# Designing a nanobody against a bacterial DUF465 domain-containing protein

Target, the DUF465 domain-containing protein: MQFLDETERIVAESLLSSDENFKKIYNEHIEIDKLLNKYSTKPFLTPEEQKAIKELKLKKLYGNDIMKKIVREKIAVK

Starting nanobody, numbered sequentially: QVQLQESGGGLVQAGGSLRLSCAASGSTFSTNAVGWYRQAPGKEREFVAAISSSGRTGYADSVKGRFTISRDNAKNTVYLQMNSLKPEDTAVYYCAVYGPGSPGPDYWGQGTQVTVSS

Modelled complex:
Amino acid sequence: MQFLDETERIVAESLLSSDENFKKIYNEHIEIDKLLNKYSTKPFLTPEEQKAIKELKLKKLYGNDIMKKIVREKIAVK
Amino acid sequence: QVQLQESGGGLVQAGGSLRLSCAASGSTFSTNAVGWYRQAPGKEREFVAAISSSGRTGYADSVKGRFTISRDNAKNTVYLQMNSLKPEDTAVYYCAVYGPGSPGPDYWGQGTQVTVSS
Repeated sequence: MQFLDETERIVAESLLSSDENFKKIYNEHIEIDKLLNKYSTKPFLTPEEQKAIKELKLKKLYGNDIMKKIVREKIAVK
Repeated sequence: QVQLQESGGGLVQAGGSLRLSCAASGSTFSTNAVGWYRQAPGKEREFVAAISSSGRTGYADSVKGRFTISRDNAKNTVYLQMNSLKPEDTAVYYCAVYGPGSPGPDYWGQGTQVTVSS
């Protein structure tokens, strides 16, 4: 989770082992990364594939923002 | 349910050292990240340090280089070694466990007072 700082990763590790909702969000994020990686190895992309890549990148950004908010709220007090 | 007990607080002169302990009972926290927080009089409780179940550590900028967090999973205990103490470090220190669900740490100890005199 390179979008998190060092302390945030510590807390995220705890949530991955104990919070099923956070784990679900993380697993969706990993699946998006796998799909993006498959597209990055292709020599040619169709217009449909180019659109799909854009949509996946947006979904990844939303997932990053959600996970970061959850982790920061877990660290914070009051 | 986890019960946390801090110990090792006290009065120390500036430049001195203290080692805080946080022992858990009722269940293990060996799979959880643990944090230390502190609260000075009239101020909000603030993050100090955290340690993952695998031993990765993170620190607030104000304590980096002076404080060291560690854990001993066999003893179900987390430590905070505090060196080069300053009057600004005077606070009640709390350990906390990061679990699922609500914002903020899920379990807190009762706190131990650290007082650093000049």

All structures and binding outcomes here come from a model, and none has been measured.

## CDR3 and CDR2

Problem: What does P103R, in the binder's CDR3 loop, do to the starting design?

Solution: Predicted binding is about unchanged. Proline only grazes target Glu73, and arginine only grazes target Glu73 and Lys78. Nearby backbone hydrogen bonds rearrange, but the starting design remains the best design so far.

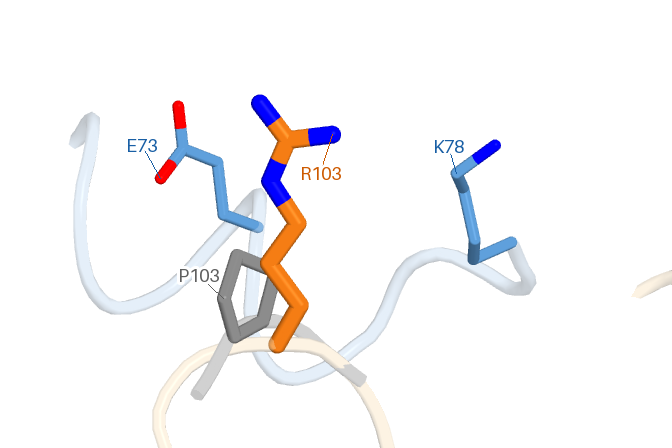
P103R beside target Glu73 and Lys78, with the old side chain gray, the new one orange and target residues blue. Here and below, any dashes link polar atoms that lie close in one sampled model; the text counts only contacts that most of the models share.

Problem: How does S52E/P103Y, spanning CDR2 and CDR3, fare?

Solution: It is strongly disfavored by the calculation, which cannot place it reliably. Binder Ser52 normally rests against target Ile10 and hydrogen-bonds to target Glu13. A glutamate there may repel that acid, though the tyrosine could also contribute.

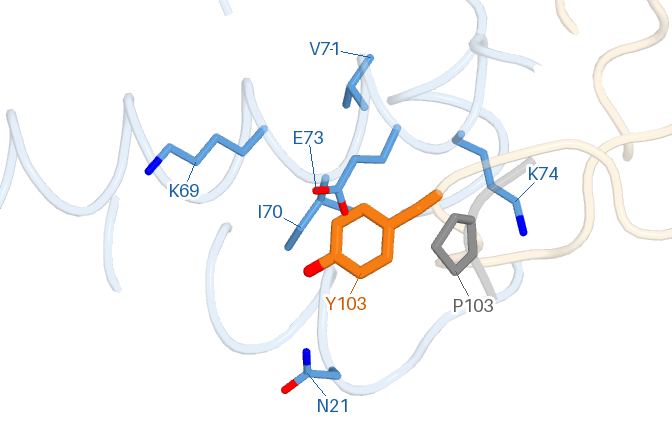
P103Y overlaid on the earlier design's pose, near target Ile70, Glu73 and Lys74.

Problem: What about a small polar residue in CDR3, with P103S?

Solution: The replacement is predicted to be harmless, but brings no gain and is not kept. Serine, like proline, just brushes target Glu73, suggesting that this side chain matters little.

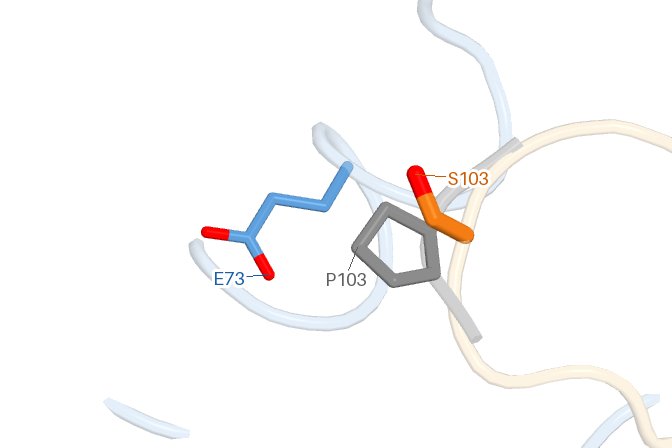
P103S beside target Glu73.

Problem: What follows from Y98L/P105G, both in CDR3?

Solution: This variant is predicted to bind much more weakly, and its position is uncertain. Binder Tyr98 ordinarily lies against target Val11 and Lys74, while binder Pro105 hardly reaches the target. Lost aromatic packing, a floppier loop or both could be responsible.

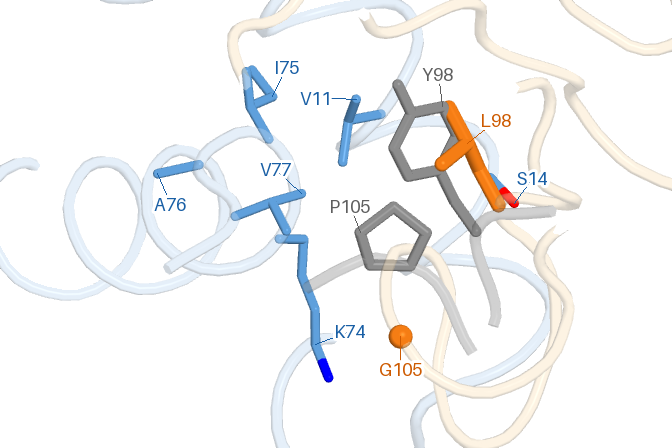
Y98L/P105G with target Val11, Ser14 and Lys74 through Val77.

Problem: Does S102G/P103T, in the middle of CDR3, change the prediction?

Solution: The calculation shows no real preference, so the starting design stays. Binder Thr103 settles against target Glu73. The backbone hydrogen bond from binder position 102 to target Lys74 disappears while binder Gly101 gains one, perhaps compensating.

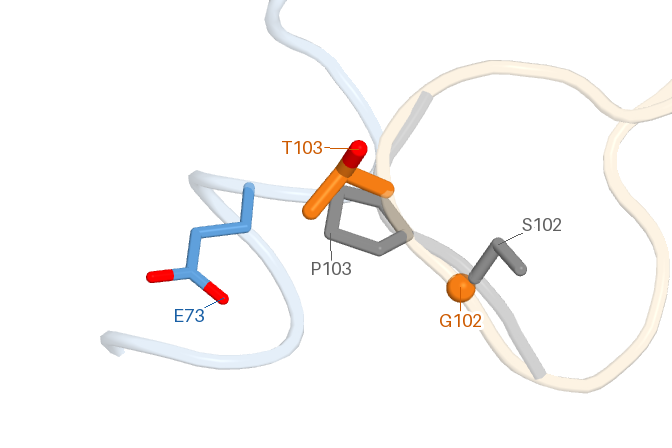
S102G/P103T beside target Glu73.

Problem: What happens with S52T/G101H, which enlarges a residue in each loop?

Solution: The pair is predicted to be very harmful, leaving no trustworthy complex. In the starting design, binder Ser52 contacts target Ile10 and Glu13, and the backbone of binder Gly101 bonds to target Asp19. Either site may lack room for more atoms.

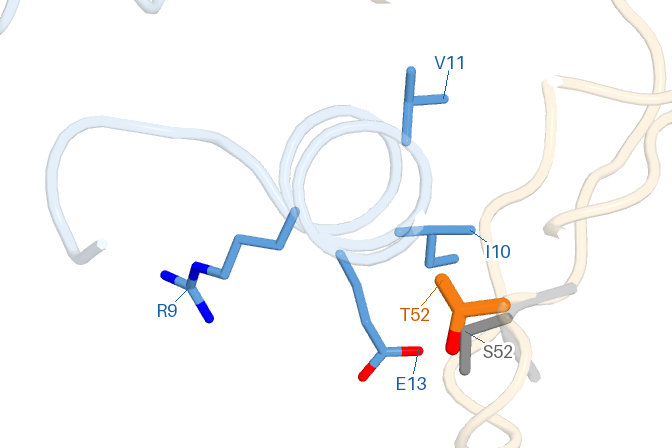
S52T superimposed on the earlier design's pose, near target Arg9, Ile10, Val11 and Glu13.

Problem: How does CDR2 respond to S54Y?

Solution: The variant is predicted to bind more weakly. Serine hydrogen-bonds to target Glu13, whereas tyrosine finds no lasting contact, and binder Ser52 loses its bond to the same glutamate. Tyrosine's hydroxyl probably sits too far from the backbone to substitute.

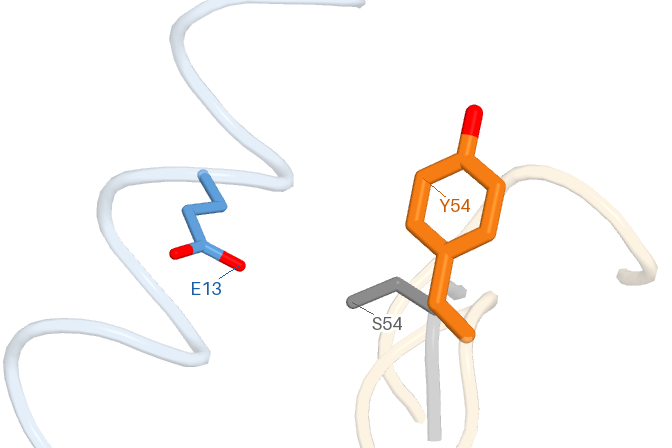
S54Y beside target Glu13.

Problem: What comes of relocating a negative charge within CDR3, through G101D/D106Y?

Solution: The calculation heavily disfavors it and finds no dependable binding arrangement. Tyrosine cannot keep the salt bridge from binder Asp106 to target Lys74, and the new aspartate would lie near target Asp19, inviting repulsion. These possible causes cannot be separated here.

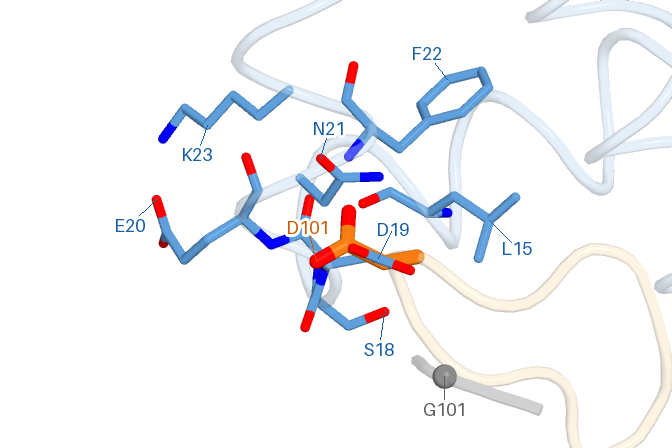
G101D overlaid on the earlier design's pose, near target Ser18, Asp19 and Glu20.

## CDR1

Problem: What is the effect of N32L, which exchanges an amide for a hydrophobic side chain?

Solution: This variant is predicted to bind more tightly and becomes the best design so far. Asparagine skims target Ser14, and leucine skims target Ser14, Ser17 and Ser18. Such faint contacts do not explain the gain.

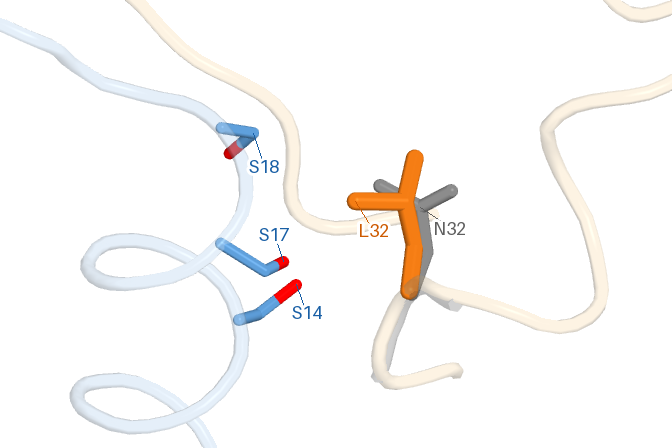
N32L with target Ser14, Ser17 and Ser18.

Problem: With binder Leu32 in place, how does T31I/S102G, in CDR1 and CDR3, perform?

Solution: The pair is predicted to be helpful and is carried forward. Binder position 31 keeps its backbone hydrogen bond to target Ser17, as position 102 does to target Lys74. The unchanged contacts reveal neither the reason nor which replacement matters.

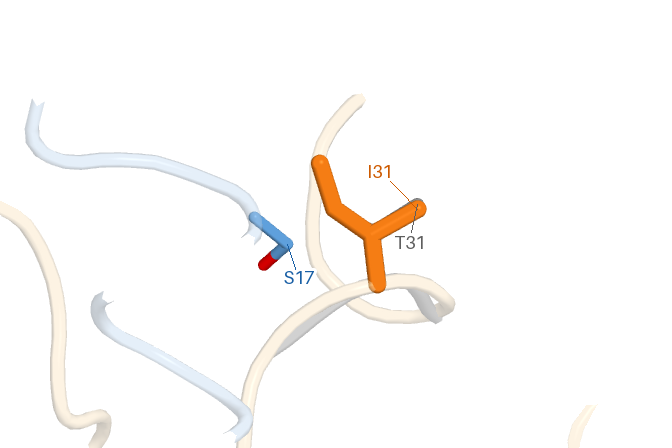
T31I beside target Ser17.

## The loops around target Ile10 and Lys74

Problem: What does R56G/Y98V do by shortening side chains in CDR2 and CDR3?

Solution: Predicted binding is far weaker than for the best design so far. Binder Arg56 leans on target Ile10 and forms a salt bridge with target Glu13, and glycine gives up nearly all of that. Binder Val98 retains tyrosine's contacts with target Ser14 and Lys74 but misses target Val11. Both losses plausibly count.

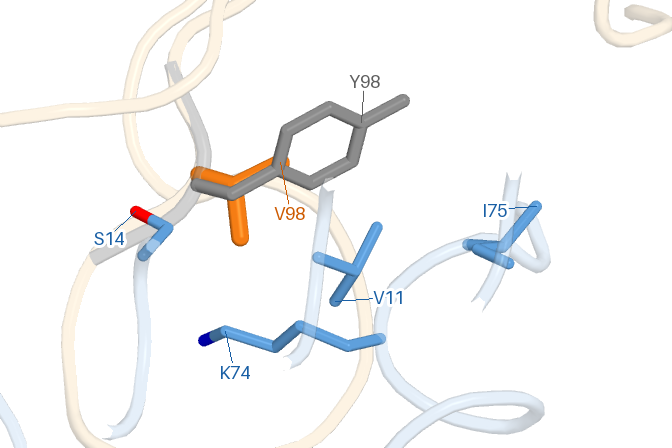
Y98V with target Val11, Ser14, Lys74 and Ile75.

Problem: How does G58S/D106N, in the same loops, compare?

Solution: Favored by the calculation, it becomes the best design so far. Where glycine scarcely meets the target, binder Ser58 nestles against target Glu6 and Thr7 and hydrogen-bonds to the latter. Binder Asn106 holds target Lys74 through a hydrogen bond instead of a salt bridge. The serine's new contacts are a plausible source of the gain, but neither replacement is tested alone.

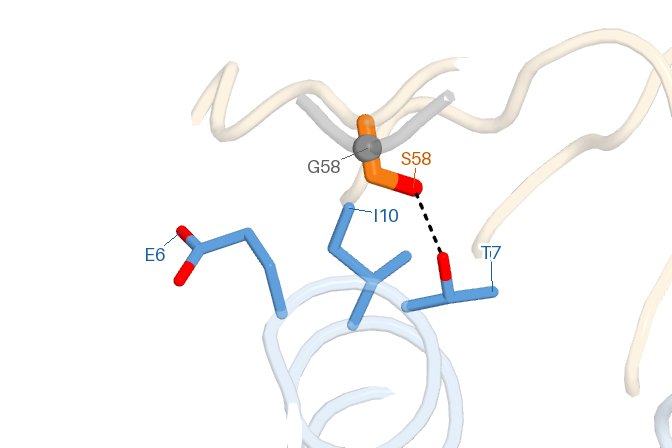
G58S with target Glu6, Thr7 and Ile10.

Problem: What if S53Y/P105D is added, again in CDR2 and CDR3?

Solution: The variant is predicted to bind much more weakly. Binder Tyr53 loses serine's hydrogen bond to target Glu13. Binder Asp105 makes little contact, like the proline before it, but its neighbor Gly104 loses backbone bonds to target Glu73 and Lys74. Binder Ile31 also lets go of target Ser17, suggesting a disturbance across the interface.

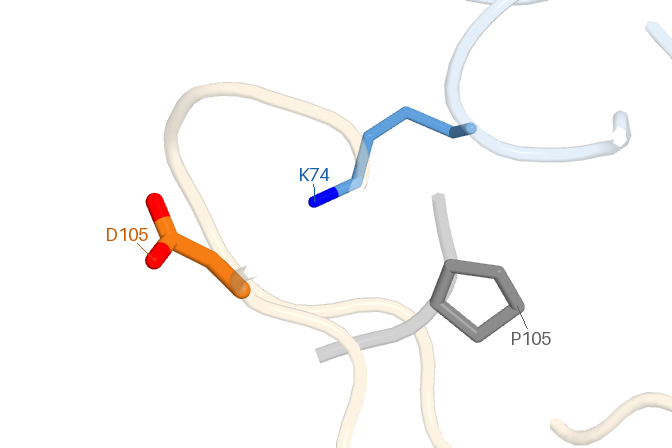
P105D near target Lys74, with the old binder laid onto the new pose.

Problem: How does glutamate compare with the recently introduced CDR2 serine, in S58E?

Solution: It is predicted to be very harmful. Glutamate still lies against target Glu6 and Thr7, but the hydrogen bond to the threonine is gone. That loss, together with an acid beside target Glu6, probably explains the preference for serine.

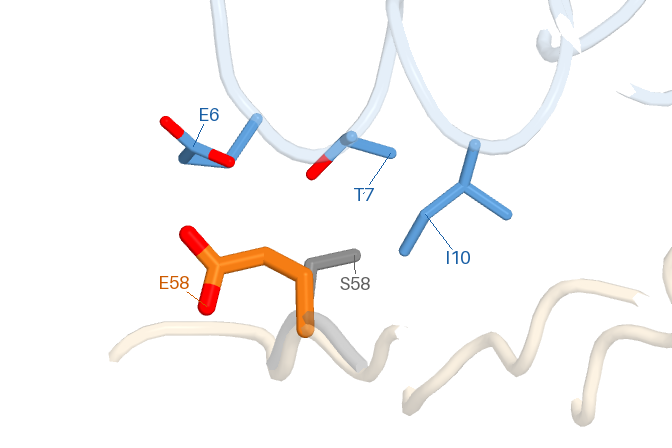
S58E with target Glu6, Thr7 and Ile10.

Problem: What results from S52A/G99R, in CDR2 and CDR3?

Solution: The calculation strongly disfavors the pair. Binder Ala52 still touches target Ile10 but has no hydroxyl for target Glu13. Binder Arg99 keeps the backbone bond to target Lys74, while binder Gly101 switches from target Asp19 to that lysine. The missing hydroxyl, a shifted loop or both may be the cause.

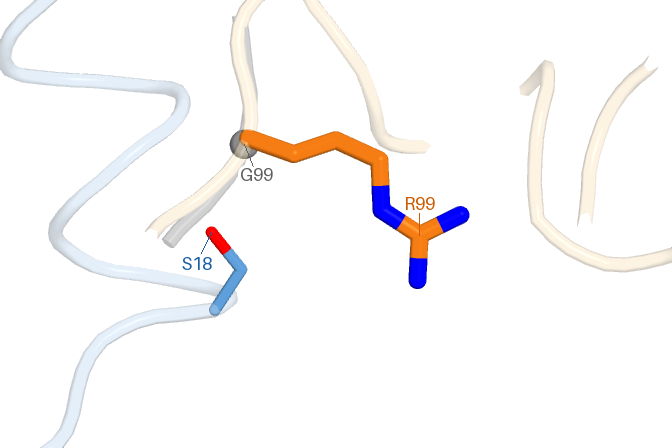
G99R beside target Ser18.

Problem: What does a side chain at another CDR3 glycine do, in G104N?

Solution: It is predicted to be neutral and is not adopted. Asparagine preserves the backbone bonds to target Glu73 and Lys74 and adds a hydrogen bond to the backbone of target Ala76. The new bond may merely repay the cost of displacing water.

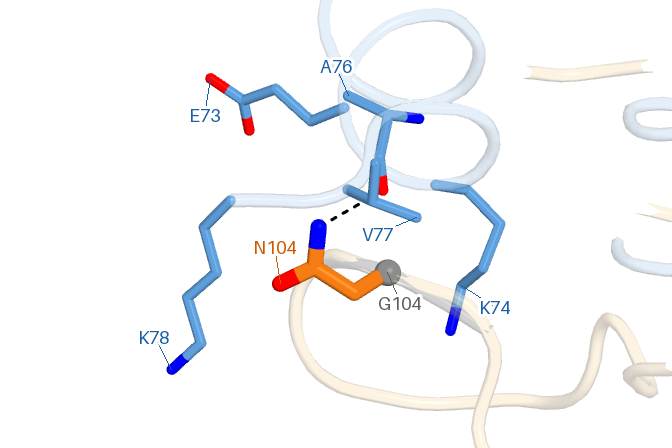
G104N with target Glu73, Lys74, Ala76, Val77 and Lys78.

Problem: How does A33I, a larger hydrophobic residue in CDR1, fare?

Solution: Much weaker binding is predicted, with no convincing placement on the target. Binder Ala33 fits against target Ile10 while its backbone bonds to target Ser14. A branched isoleucine probably cannot fit so close to the helix, and alanine stays.

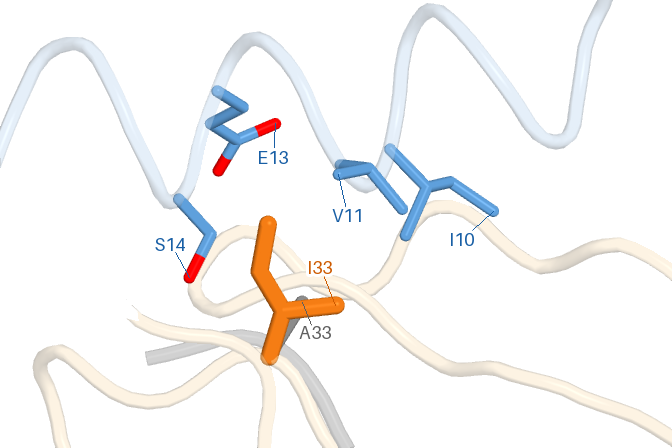
A33I overlaid on the earlier design's pose, near target Ile10, Val11, Glu13 and Ser14.

## The whole interface

The best design overall carries T31I/N32L/G58S/S102G/D106N. It is predicted to bind far more tightly than the starting nanobody, and its interface is modelled with confidence.

Final sequence: QVQLQESGGGLVQAGGSLRLSCAASGSTFSILAVGWYRQAPGKEREFVAAISSSGRTSYADSVKGRFTISRDNAKNTVYLQMNSLKPEDTAVYYCAVYGPGGPGPNYWGQGTQVTVSS

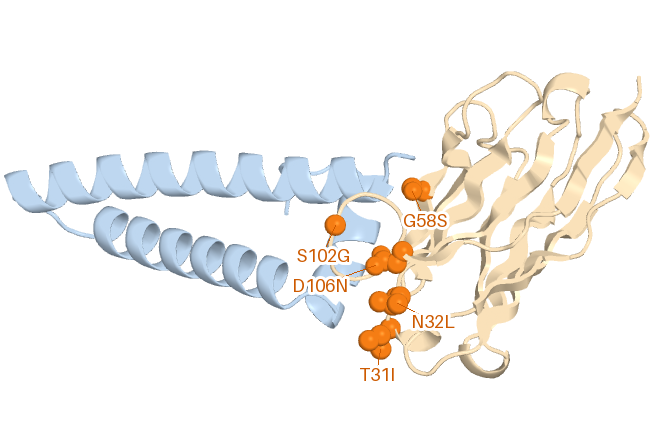
The final complex, with the target pale blue, the binder pale orange and side chains that differ from the start as orange spheres.

Along the target helix from Glu6 to Ser18, the predictions favor small binder side chains and well-placed hydroxyls. Binder Ala33 fits against target Ile10, binder Ser52, Ser53 and Ser54 hydrogen-bond to target Glu13, and binder Ser58 bonds to target Thr7. Longer side chains have their places too: binder Arg56 pairs with target Glu6 and Glu13, and binder Tyr98 spans target Val11 and Lys74. Leucine is favored at binder position 32, as is Ile31 together with Gly102, without a clear structural reason.

Around target Asp19, Glu73 and Lys74, the predictions favor a glycine-rich CDR3 that binds largely through its backbone, with binder Asn106 offering the lysine a polar partner. Binder position 103 tolerates several residues, and position 104 accepts asparagine. Binder framework residues Tyr37, Arg45 and Trp108 cover target Val77, although no variant tests them.

The predictions argue against bulk at binder positions 33 and 54 and an acid at 58. They also disfavor replacing binder Ser52, Ser53, Arg56, Tyr98, Gly99, Gly101 or Pro105, though that evidence comes only from paired replacements.